Designing an antibody against an Acinetobacter LprI family protein

The target is an Acinetobacter protein of the LprI lysozyme inhibitor family, possibly a single domain of it.

Target sequence: MLTVSQFTFADESKFTKQFSICMDNSRGTTSEMLDCMGIETKYQDTRLNKAYKEVMVTLTAECKSQLQQVQRAWIKYRDTNCNFYADSLATLNSANCFMEITASRVALLQIGI

The site is almost entirely helical, running from Thr30 to Lys53 and from Gln68 to Phe98. The binder is an antibody Fv, numbered sequentially along each chain. Its residues are labelled heavy or light, and unlabelled residues are the target's. All structures and binding outcomes here are model predictions, not assay measurements.

Starting design: VH: QVQLKQSGAELMKPGASVKISCKATGYTFTDYAIEWVKQRPGHGLEWIGEIIALLDMENYNEKFKGKATLTADTSSNTAYMQLSSLTSEDSAVYYCARSLGGPFSKGFFYGFAFWGQGTSVTVSS VL: DIQLTQSPASLSASVGETVTITCRASGNIKLRLAWYQQKQGKSPQLLVYNADRLADGVPSRFSGSGSGTQYSLKINSLQPEDFGNYYCQHENPNTTTFGGGTKLELK

Co-folded model of the target and the binder:
Amino acid sequence: MLTVSQFTFADESKFTKQFSICMDNSRGTTSEMLDCMGIETKYQDTRLNKAYKEVMVTLTAECKSQLQQVQRAWIKYRDTNCNFYADSLATLNSANCFMEITASRVALLQIGI
Amino acid sequence: QVQLKQSGAELMKPGASVKISCKATGYTFTDYAIEWVKQRPGHGLEWIGEIIALLDMENYNEKFKGKATLTADTSSNTAYMQLSSLTSEDSAVYYCARSLGGPFSKGFFYGFAFWGQGTSVTVSS
Amino acid sequence: DIQLTQSPASLSASVGETVTITCRASGNIKLRLAWYQQKQGKSPQLLVYNADRLADGVPSRFSGSGSGTQYSLKINSLQPEDFGNYYCQHENPNTTTFGGGTKLELK
Repeated sequence: MLTVSQFTFADESKFTKQFSICMDNSRGTTSEMLDCMGIETKYQDTRLNKAYKEVMVTLTAECKSQLQQVQRAWIKYRDTNCNFYADSLATLNSANCFMEITASRVALLQIGI
Repeated sequence: QVQLKQSGAELMKPGASVKISCKATGYTFTDYAIEWVKQRPGHGLEWIGEIIALLDMENYNEKFKGKATLTADTSSNTAYMQLSSLTSEDSAVYYCARSLGGPFSKGFFYGFAFWGQGTSVTVSS
Repeated sequence: DIQLTQSPASLSASVGETVTITCRASGNIKLRLAWYQQKQGKSPQLLVYNADRLADGVPSRFSGSGSGTQYSLKINSLQPEDFGNYYCQHENPNTTTFGGGTKLELK
């Protein structure tokens, strides 16, 4: 069984300062922590959309199709992986999973495959 | 301000096809999915499917596969739904709606934040 | 696939009353539930997302609650503009299901 103190949260280099402040103010309640993670996940979603568009502009038609297929597969992987958790403590683990994997995907796209 | 403006009412003959448009303004079109919903009197709301324009990806309710086809034009920020082989059971109000979260945050945000005004489709005899 | 059962199907209440509408899922939906209001002749409007999060611009007299298979929408101090139809919705990654609706009539 996992407790709130056992969750791993992203460092400041990956996530916004606003996320760190939000989490510090939450005082460990599940509802407030989920709100913080949701806001940050929406931000990382926007970053990923931008990175994907920027890479797509640089690709040939064949490579565009391949990256689109890879990104579709990546979404299904992330969703399956992060929805593995089944209870209220797993809800925080699931939210952190979505937030972490989404943010990490931006970095991989920006490195230039 | 987010707005979804749908095309006008359609009076159709059985067997025909109809294409309904949903023009999005007030946000970055590719940042969210467009959802499609059917409402017949006495039948409540039925989800038809969604289109994620960023990825050219569609998810359909199994009931509507073969009936509905979802497309999007990112140059005009417009989503489309085509209904084929119309019957009287297709007479309904059809809504487009924007998802609450983007394609990469759907596992966290659930719900349809903004709705179009609806398009009435009437299939006559 | 998850089925949603709303109750009651219809309900009459007076201004100022508190009402509760319920939504039961055929399996654990893990807070992946939204509530909508639809007034006659209008589009649905999101009230609550993620089971208990109030949508922007929705009055605080609305609240959502629940977990697992049981969810509720509560309306405190009912106002004349609150009557209409209410729908719950569950969203999976690939599918969406709506409840059958609850008609709230002003007595």

The first trial combines heavy Y32W and G107L. Heavy Tyr32 rests against Lys42, while heavy Gly107 grazes Phe98. Taken together, the replacements appear to be binding-neutral in the prediction, and the starting design stays. The leucine packs on Phe98, but the tryptophan only brushes Lys42 and hydrogen bonds disappear elsewhere, so gains and losses may cancel.

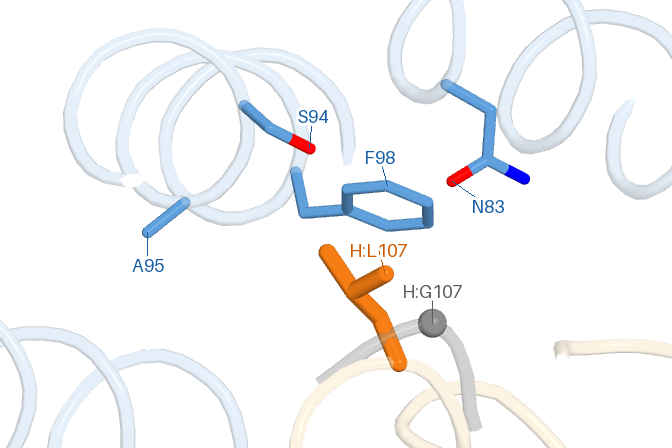
Heavy G107L near target Asn83, Ser94, Ala95 and Phe98, with the old side chain gray, the new one orange and the target blue. Each close-up shows one of several predicted models, with close polar atoms joined by dashes; the text counts only contacts that most of the models share.

Next come heavy L54G and F104W. Heavy Leu54, in CDR-H2, lies against Asn49, Tyr52 and Lys53; heavy Phe104, in CDR-H3, nestles among Asp45, Leu48, Asn49, Gln71, Trp74 and Ile75. For this variant, the modelled interface binds no differently, and neither edit is kept. The tryptophan extends to Tyr52, which the glycine now hardly reaches, perhaps filling vacated space.

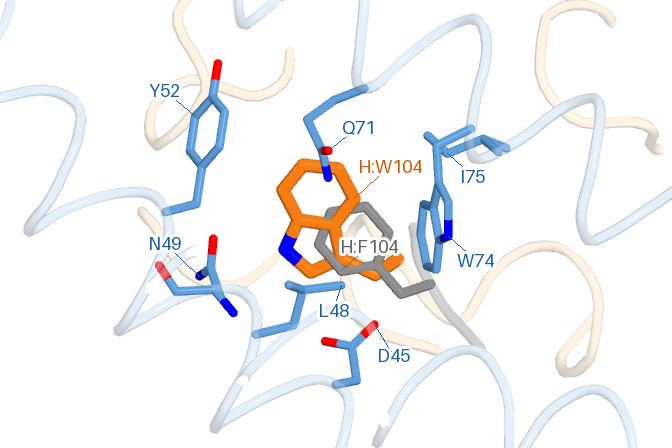
Heavy F104W with target Asp45, Leu48, Asn49, Tyr52, Gln71, Trp74 and Ile75.

Heavy L100F replaces a CDR-H3 leucine that just reaches Lys42. In simulations of the complex, the variant is predicted to bind about as favorably as the best design so far and is set aside. The phenylalanine makes the same marginal contact, so its ring apparently adds little.

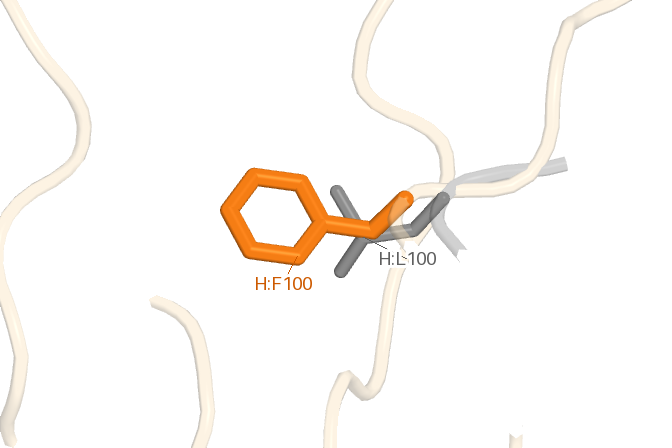
Heavy L100F, with no target residue near enough to draw.

Another trial joins heavy L55Q, D56S and F104W with light R53Y. Heavy Leu55 packs on Tyr52, Gln71 and Ile75, heavy Asp56 bonds through its backbone to Arg72, heavy Phe104 fills its pocket, and light Arg53 pairs with Asp35. Given these replacements, the model would expect greatly diminished binding, and they are dropped. No reliable pose emerges. Disturbing several anchors at once may be too much, but no single edit can be blamed.

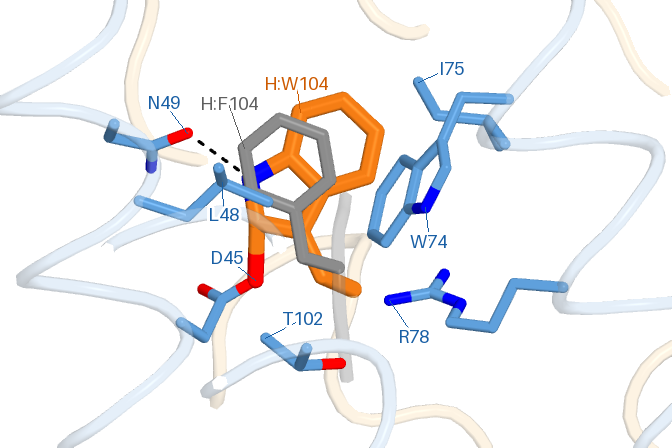
Heavy F104W with target Asp45, Leu48, Asn49, Trp74, Ile75, Arg78 and Thr102.

Heavy L55M and F104Y alter those neighboring hydrophobic contacts, which share Gln71 and Ile75. Together they appear neutral for predicted binding and are not kept. The methionine preserves most of the leucine's contacts, whereas the tyrosine retains only Ile75 and a backbone bond to Arg78. The contacts do not explain why that loss costs so little.

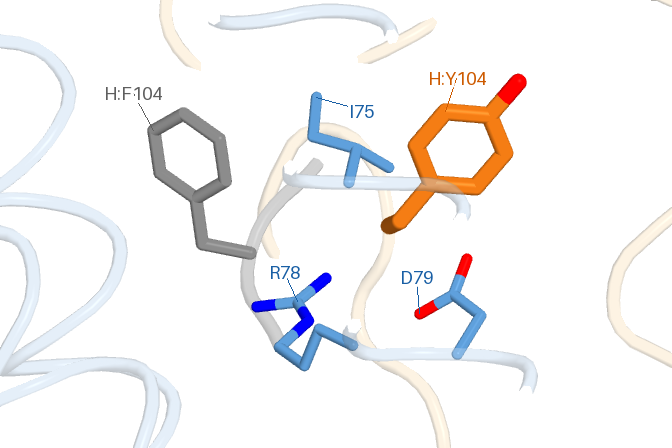
Heavy F104Y, with the old binder laid onto the new pose, beside target Ile75, Arg78 and Asp79.

Heavy L100W and K106A replace the leucine grazing Lys42 and a lysine with no lasting target contact. For this variant, the modelled interface binds better, and it becomes the best design so far. The tryptophan packs on Gly38 and Lys42, and the alanine brushes Arg78, Asp79 and Phe98. A broad indole plausibly covers the helix face that glycine leaves open, though removing a positive charge near Arg78 could also help.

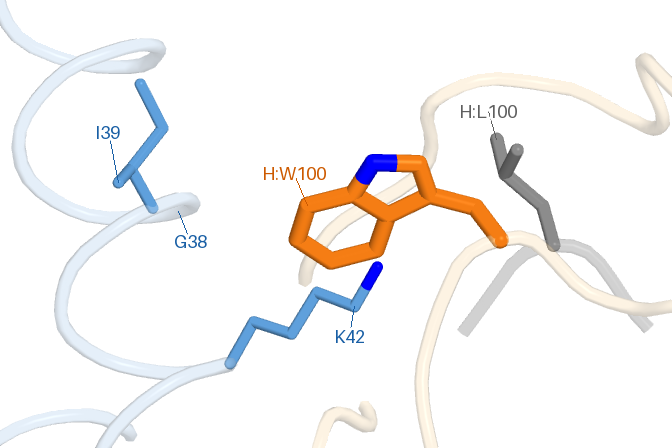
Heavy L100W with target Gly38, Ile39 and Lys42.

On that background come heavy D56S, G107F and Y110M with light K30R. Heavy Asp56 holds Arg72, heavy Gly107 skims Phe98, heavy Tyr110 contacts Asp35 and Gly38, and light Lys30 touches Tyr85, Ala86 and Thr91. In simulations, the variant is predicted to bind less favorably than the best design so far and is discarded. The phenylalanine gains packing on Ser94, Ala95 and Phe98, and the serine keeps the backbone bond. However, the methionine loses contact and the arginine keeps only Ala86, which probably outweighs the gain.

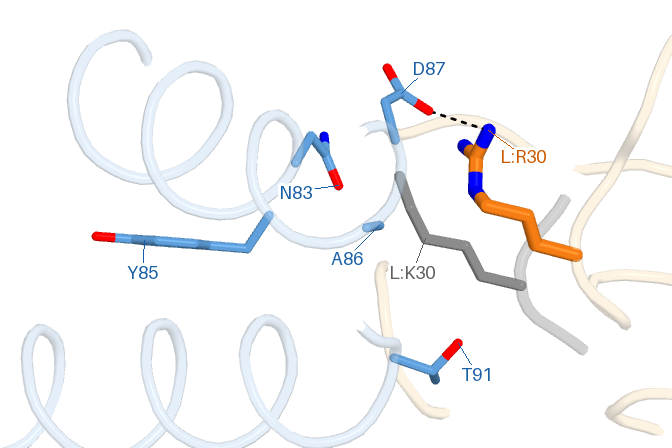
Light K30R with target Asn83, Tyr85, Ala86, Asp87 and Thr91.

Heavy D31Y and S105N change two polar contacts: heavy Asp31 bonds to Asn49 and forms a salt bridge with Lys53, and heavy Ser105 bonds to Asp45. Given this pair, the model would expect diminished binding, so neither stays. The tyrosine packs on Thr46 and Asn49, while the asparagine makes a backbone bond to Arg78. Those contacts seem poor compensation for the lost salt bridge and side-chain hydrogen bonds.

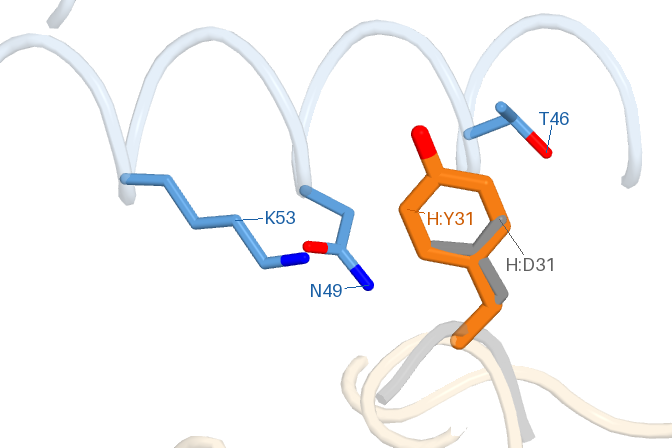
Heavy D31Y with target Thr46, Asn49 and Lys53.

The next trial combines heavy L55V, P103A and Y110R with light P93F. Heavy Leu55 packs on Tyr52 and Gln71, heavy Pro103 on Asn49, heavy Tyr110 on Gly38, and light Pro93 on Asp79, Asn83 and Phe98. Taken together, they appear to favor binding in the model, and all are carried forward. The valine adds packing on Arg72, the phenylalanine lies against Asn83 and Phe98, and the alanine's backbone bonds to Asp45, perhaps using the amide hydrogen that proline lacks. The arginine forms a salt bridge with Asp35, and heavy Asp56 gains one with Arg72. Better charge pairing is a plausible reason, though no edit is isolated.

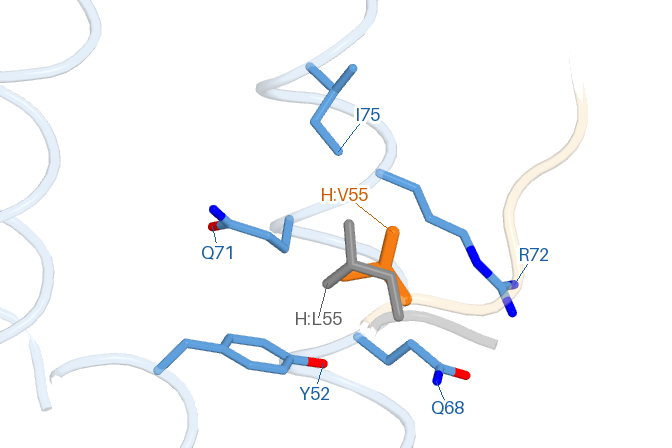
Heavy L55V with target Tyr52, Gln68, Gln71, Arg72 and Ile75.

Heavy W100Y replaces the tryptophan now covering Gly38, Ile39 and Lys42. For this variant, the modelled interface binds no differently, and tryptophan stays. The tyrosine packs only on Lys42, suggesting that the indole's wider coverage is dispensable here.

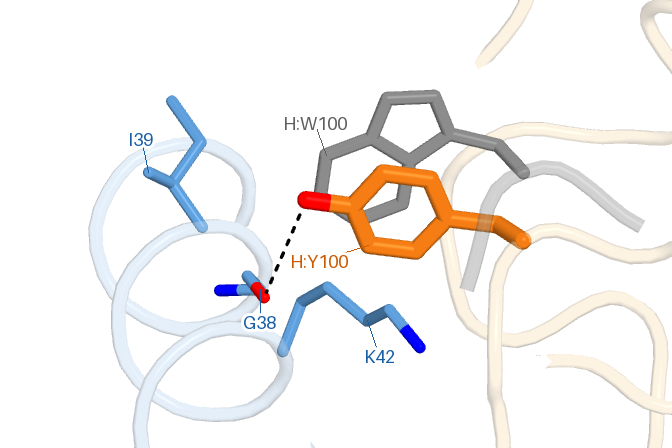
Heavy W100Y with target Gly38, Ile39 and Lys42.

Heavy F104W is then tried alone, where the phenylalanine packs on Asp45, Leu48, Asn49, Trp74 and Ile75. In simulations, the variant is predicted to bind far less favorably than the best design so far and is rejected. The tryptophan touches Asn49, Gln71 and Ile75, but the pose shifts, and heavy Thr30 and Asp31 lose Lys53. The indole is probably too bulky here. Its earlier tolerance may reflect room left by heavy L54G, although the backgrounds differ in other ways too.

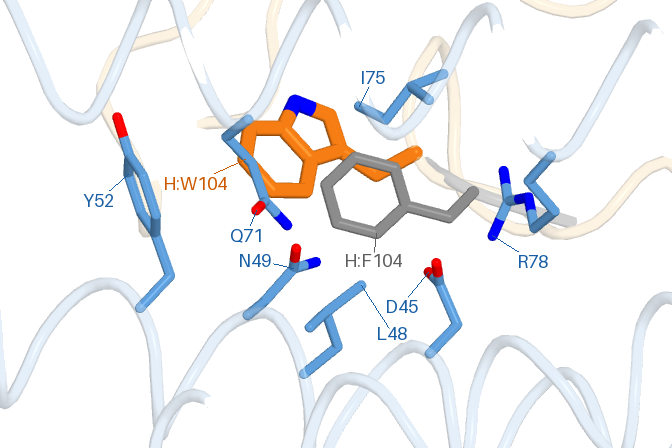
Heavy F104W with target Asp45, Leu48, Asn49, Tyr52, Gln71, Ile75 and Arg78.

Heavy G102W and S105N replace small residues that both lightly touch Asp45. Given these, the model would expect diminished binding, and they are dropped. The tryptophan only grazes Phe98, the asparagine has no stable contact, and heavy Ala103 and Phe104 lose their backbone bonds to Asp45. Larger side chains likely distort this turn.

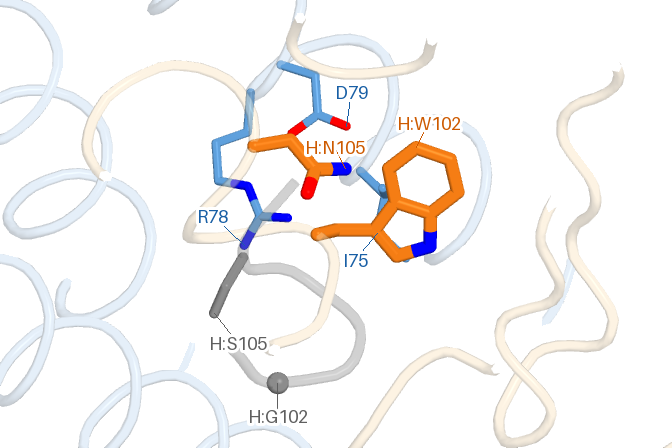
Heavy G102W and S105N, with the old binder laid onto the new pose, beside target Ile75, Arg78 and Asp79.

Light F93S removes the CDR-L3 ring lying against Asn83 and Phe98. Taken on its own, it appears binding-neutral in the prediction, and phenylalanine stays. The serine packs on Asp79 and Phe98 and hydrogen-bonds to Asn83, so a polar contact can seemingly substitute for the ring.

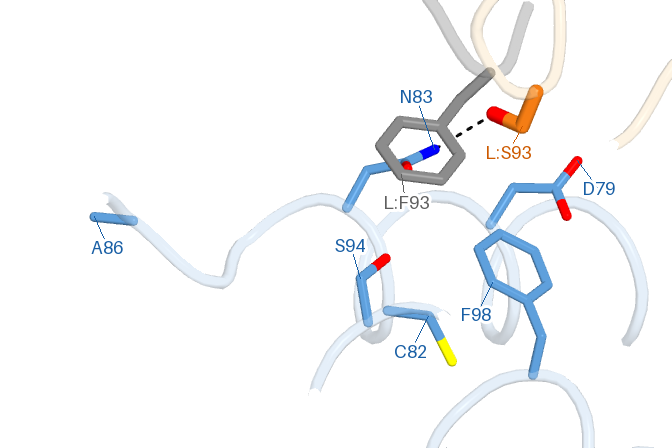
Light F93S with target Asp79, Cys82, Asn83, Ala86, Ser94 and Phe98.

Light E91M changes a CDR-L3 glutamate that has no persistent target contact. For this variant, the modelled interface binds better, and the replacement is kept. The methionine has no persistent contact either. Elsewhere, heavy Phe109 gains Met37, light Lys30 gains Leu89 and light Arg32 bonds to Ala86, while heavy Phe104 loses some contacts. The effect is presumably indirect, perhaps because an uncharged side chain lets neighboring loops settle differently.

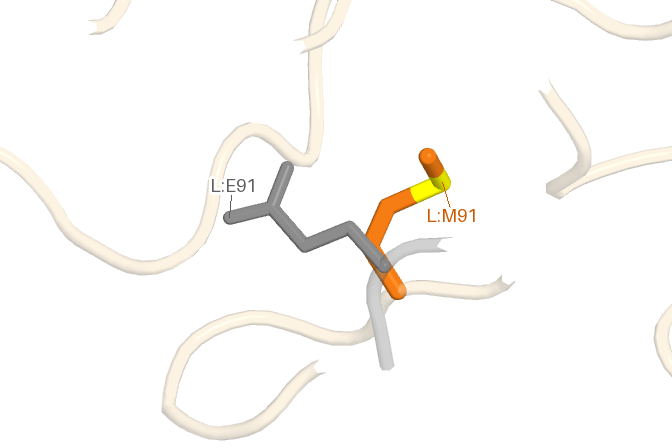
Light E91M, with no target residue near enough to draw.

Heavy T30V, D31E and V55D come next, with light D52A. Heavy Thr30 and Asp31 hold Lys53, heavy Val55 packs on Tyr52, Gln71 and Arg72, and light Asp52 bonds to Ser31. In simulations, the variant is predicted to bind far less favorably than the best design so far and is discarded. The model finds no dependable pose. Burying a carboxylate at heavy 55 while removing hydrogen-bonding groups could explain this, but the causes cannot be separated.

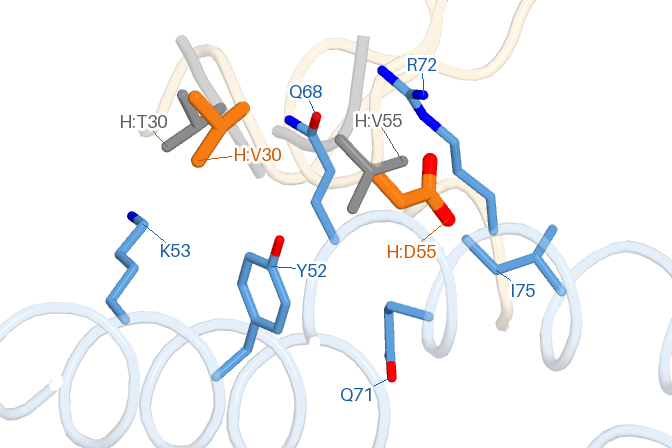
Heavy V55D and T30V, laid onto the earlier design's pose, with target Tyr52, Lys53, Gln68, Gln71, Arg72 and Ile75.

Light D52A alone removes the carboxylate bonded to Ser31. Given this replacement, the model would expect diminished binding, so aspartate stays. The alanine scarcely reaches Ser31, suggesting that this hydrogen bond matters. The predicted loss is smaller than in the preceding trial, so the heavy replacements probably contributed there.

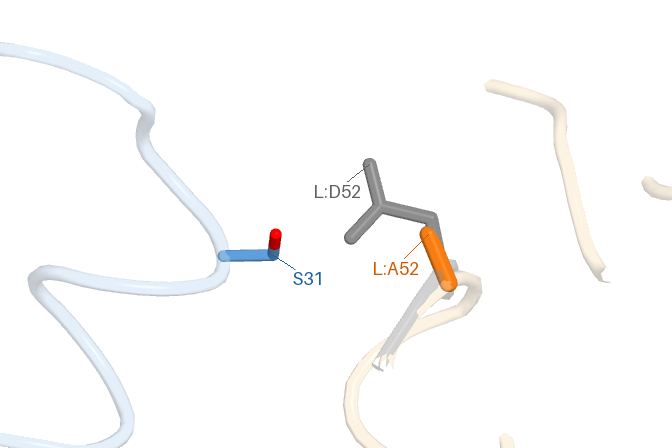
Light D52A with target Ser31.

The best design overall carries heavy L55V, L100W, P103A, K106A and Y110R with light E91M and P93F. It has a confidently modelled interface and is predicted to bind far better than the start.

Final design: VH: QVQLKQSGAELMKPGASVKISCKATGYTFTDYAIEWVKQRPGHGLEWIGEIIALVDMENYNEKFKGKATLTADTSSNTAYMQLSSLTSEDSAVYYCARSWGGAFSAGFFRGFAFWGQGTSVTVSS VL: DIQLTQSPASLSASVGETVTITCRASGNIKLRLAWYQQKQGKSPQLLVYNADRLADGVPSRFSGSGSGTQYSLKINSLQPEDFGNYYCQHMNFNTTTFGGGTKLELK

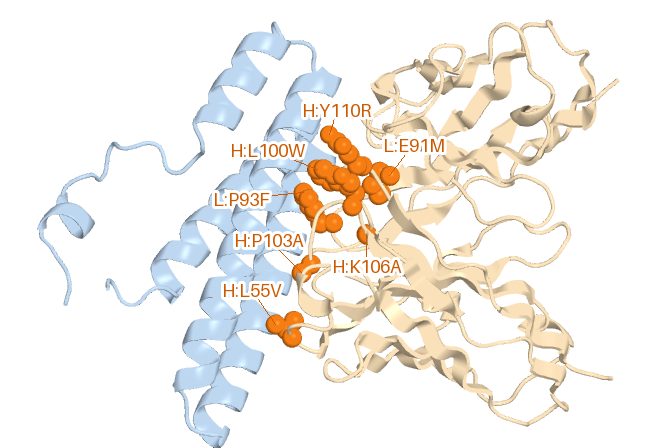
The final complex, target pale blue and binder pale orange, with side chains that differ from the start as orange spheres.

The predictions favor hydrophobic contacts bordered by matched charges. The favored arrangement has a nonpolar side chain at heavy 55 against Tyr52, phenylalanine at heavy 104 by Asp45 and Arg78, tryptophan or tyrosine at heavy 100 over Lys42, and heavy Phe109 across Met37 and Phe98. Around these, heavy Asp31 and Asp56 pair with Lys53 and Arg72, heavy Arg110 and light Arg53 pair with Asp35, and light Asp52 bonds to Ser31. Light 91 prefers methionine to glutamate, while light 93 accepts phenylalanine or serine. The predictions argue against tryptophan at heavy 104 while heavy Leu54 remains and against losing the Ser31 bond. More tentatively, since the evidence comes from combined replacements, they discourage enlarging heavy 102 and 105, polar side chains at heavy 55, and giving up the Lys53 salt bridge.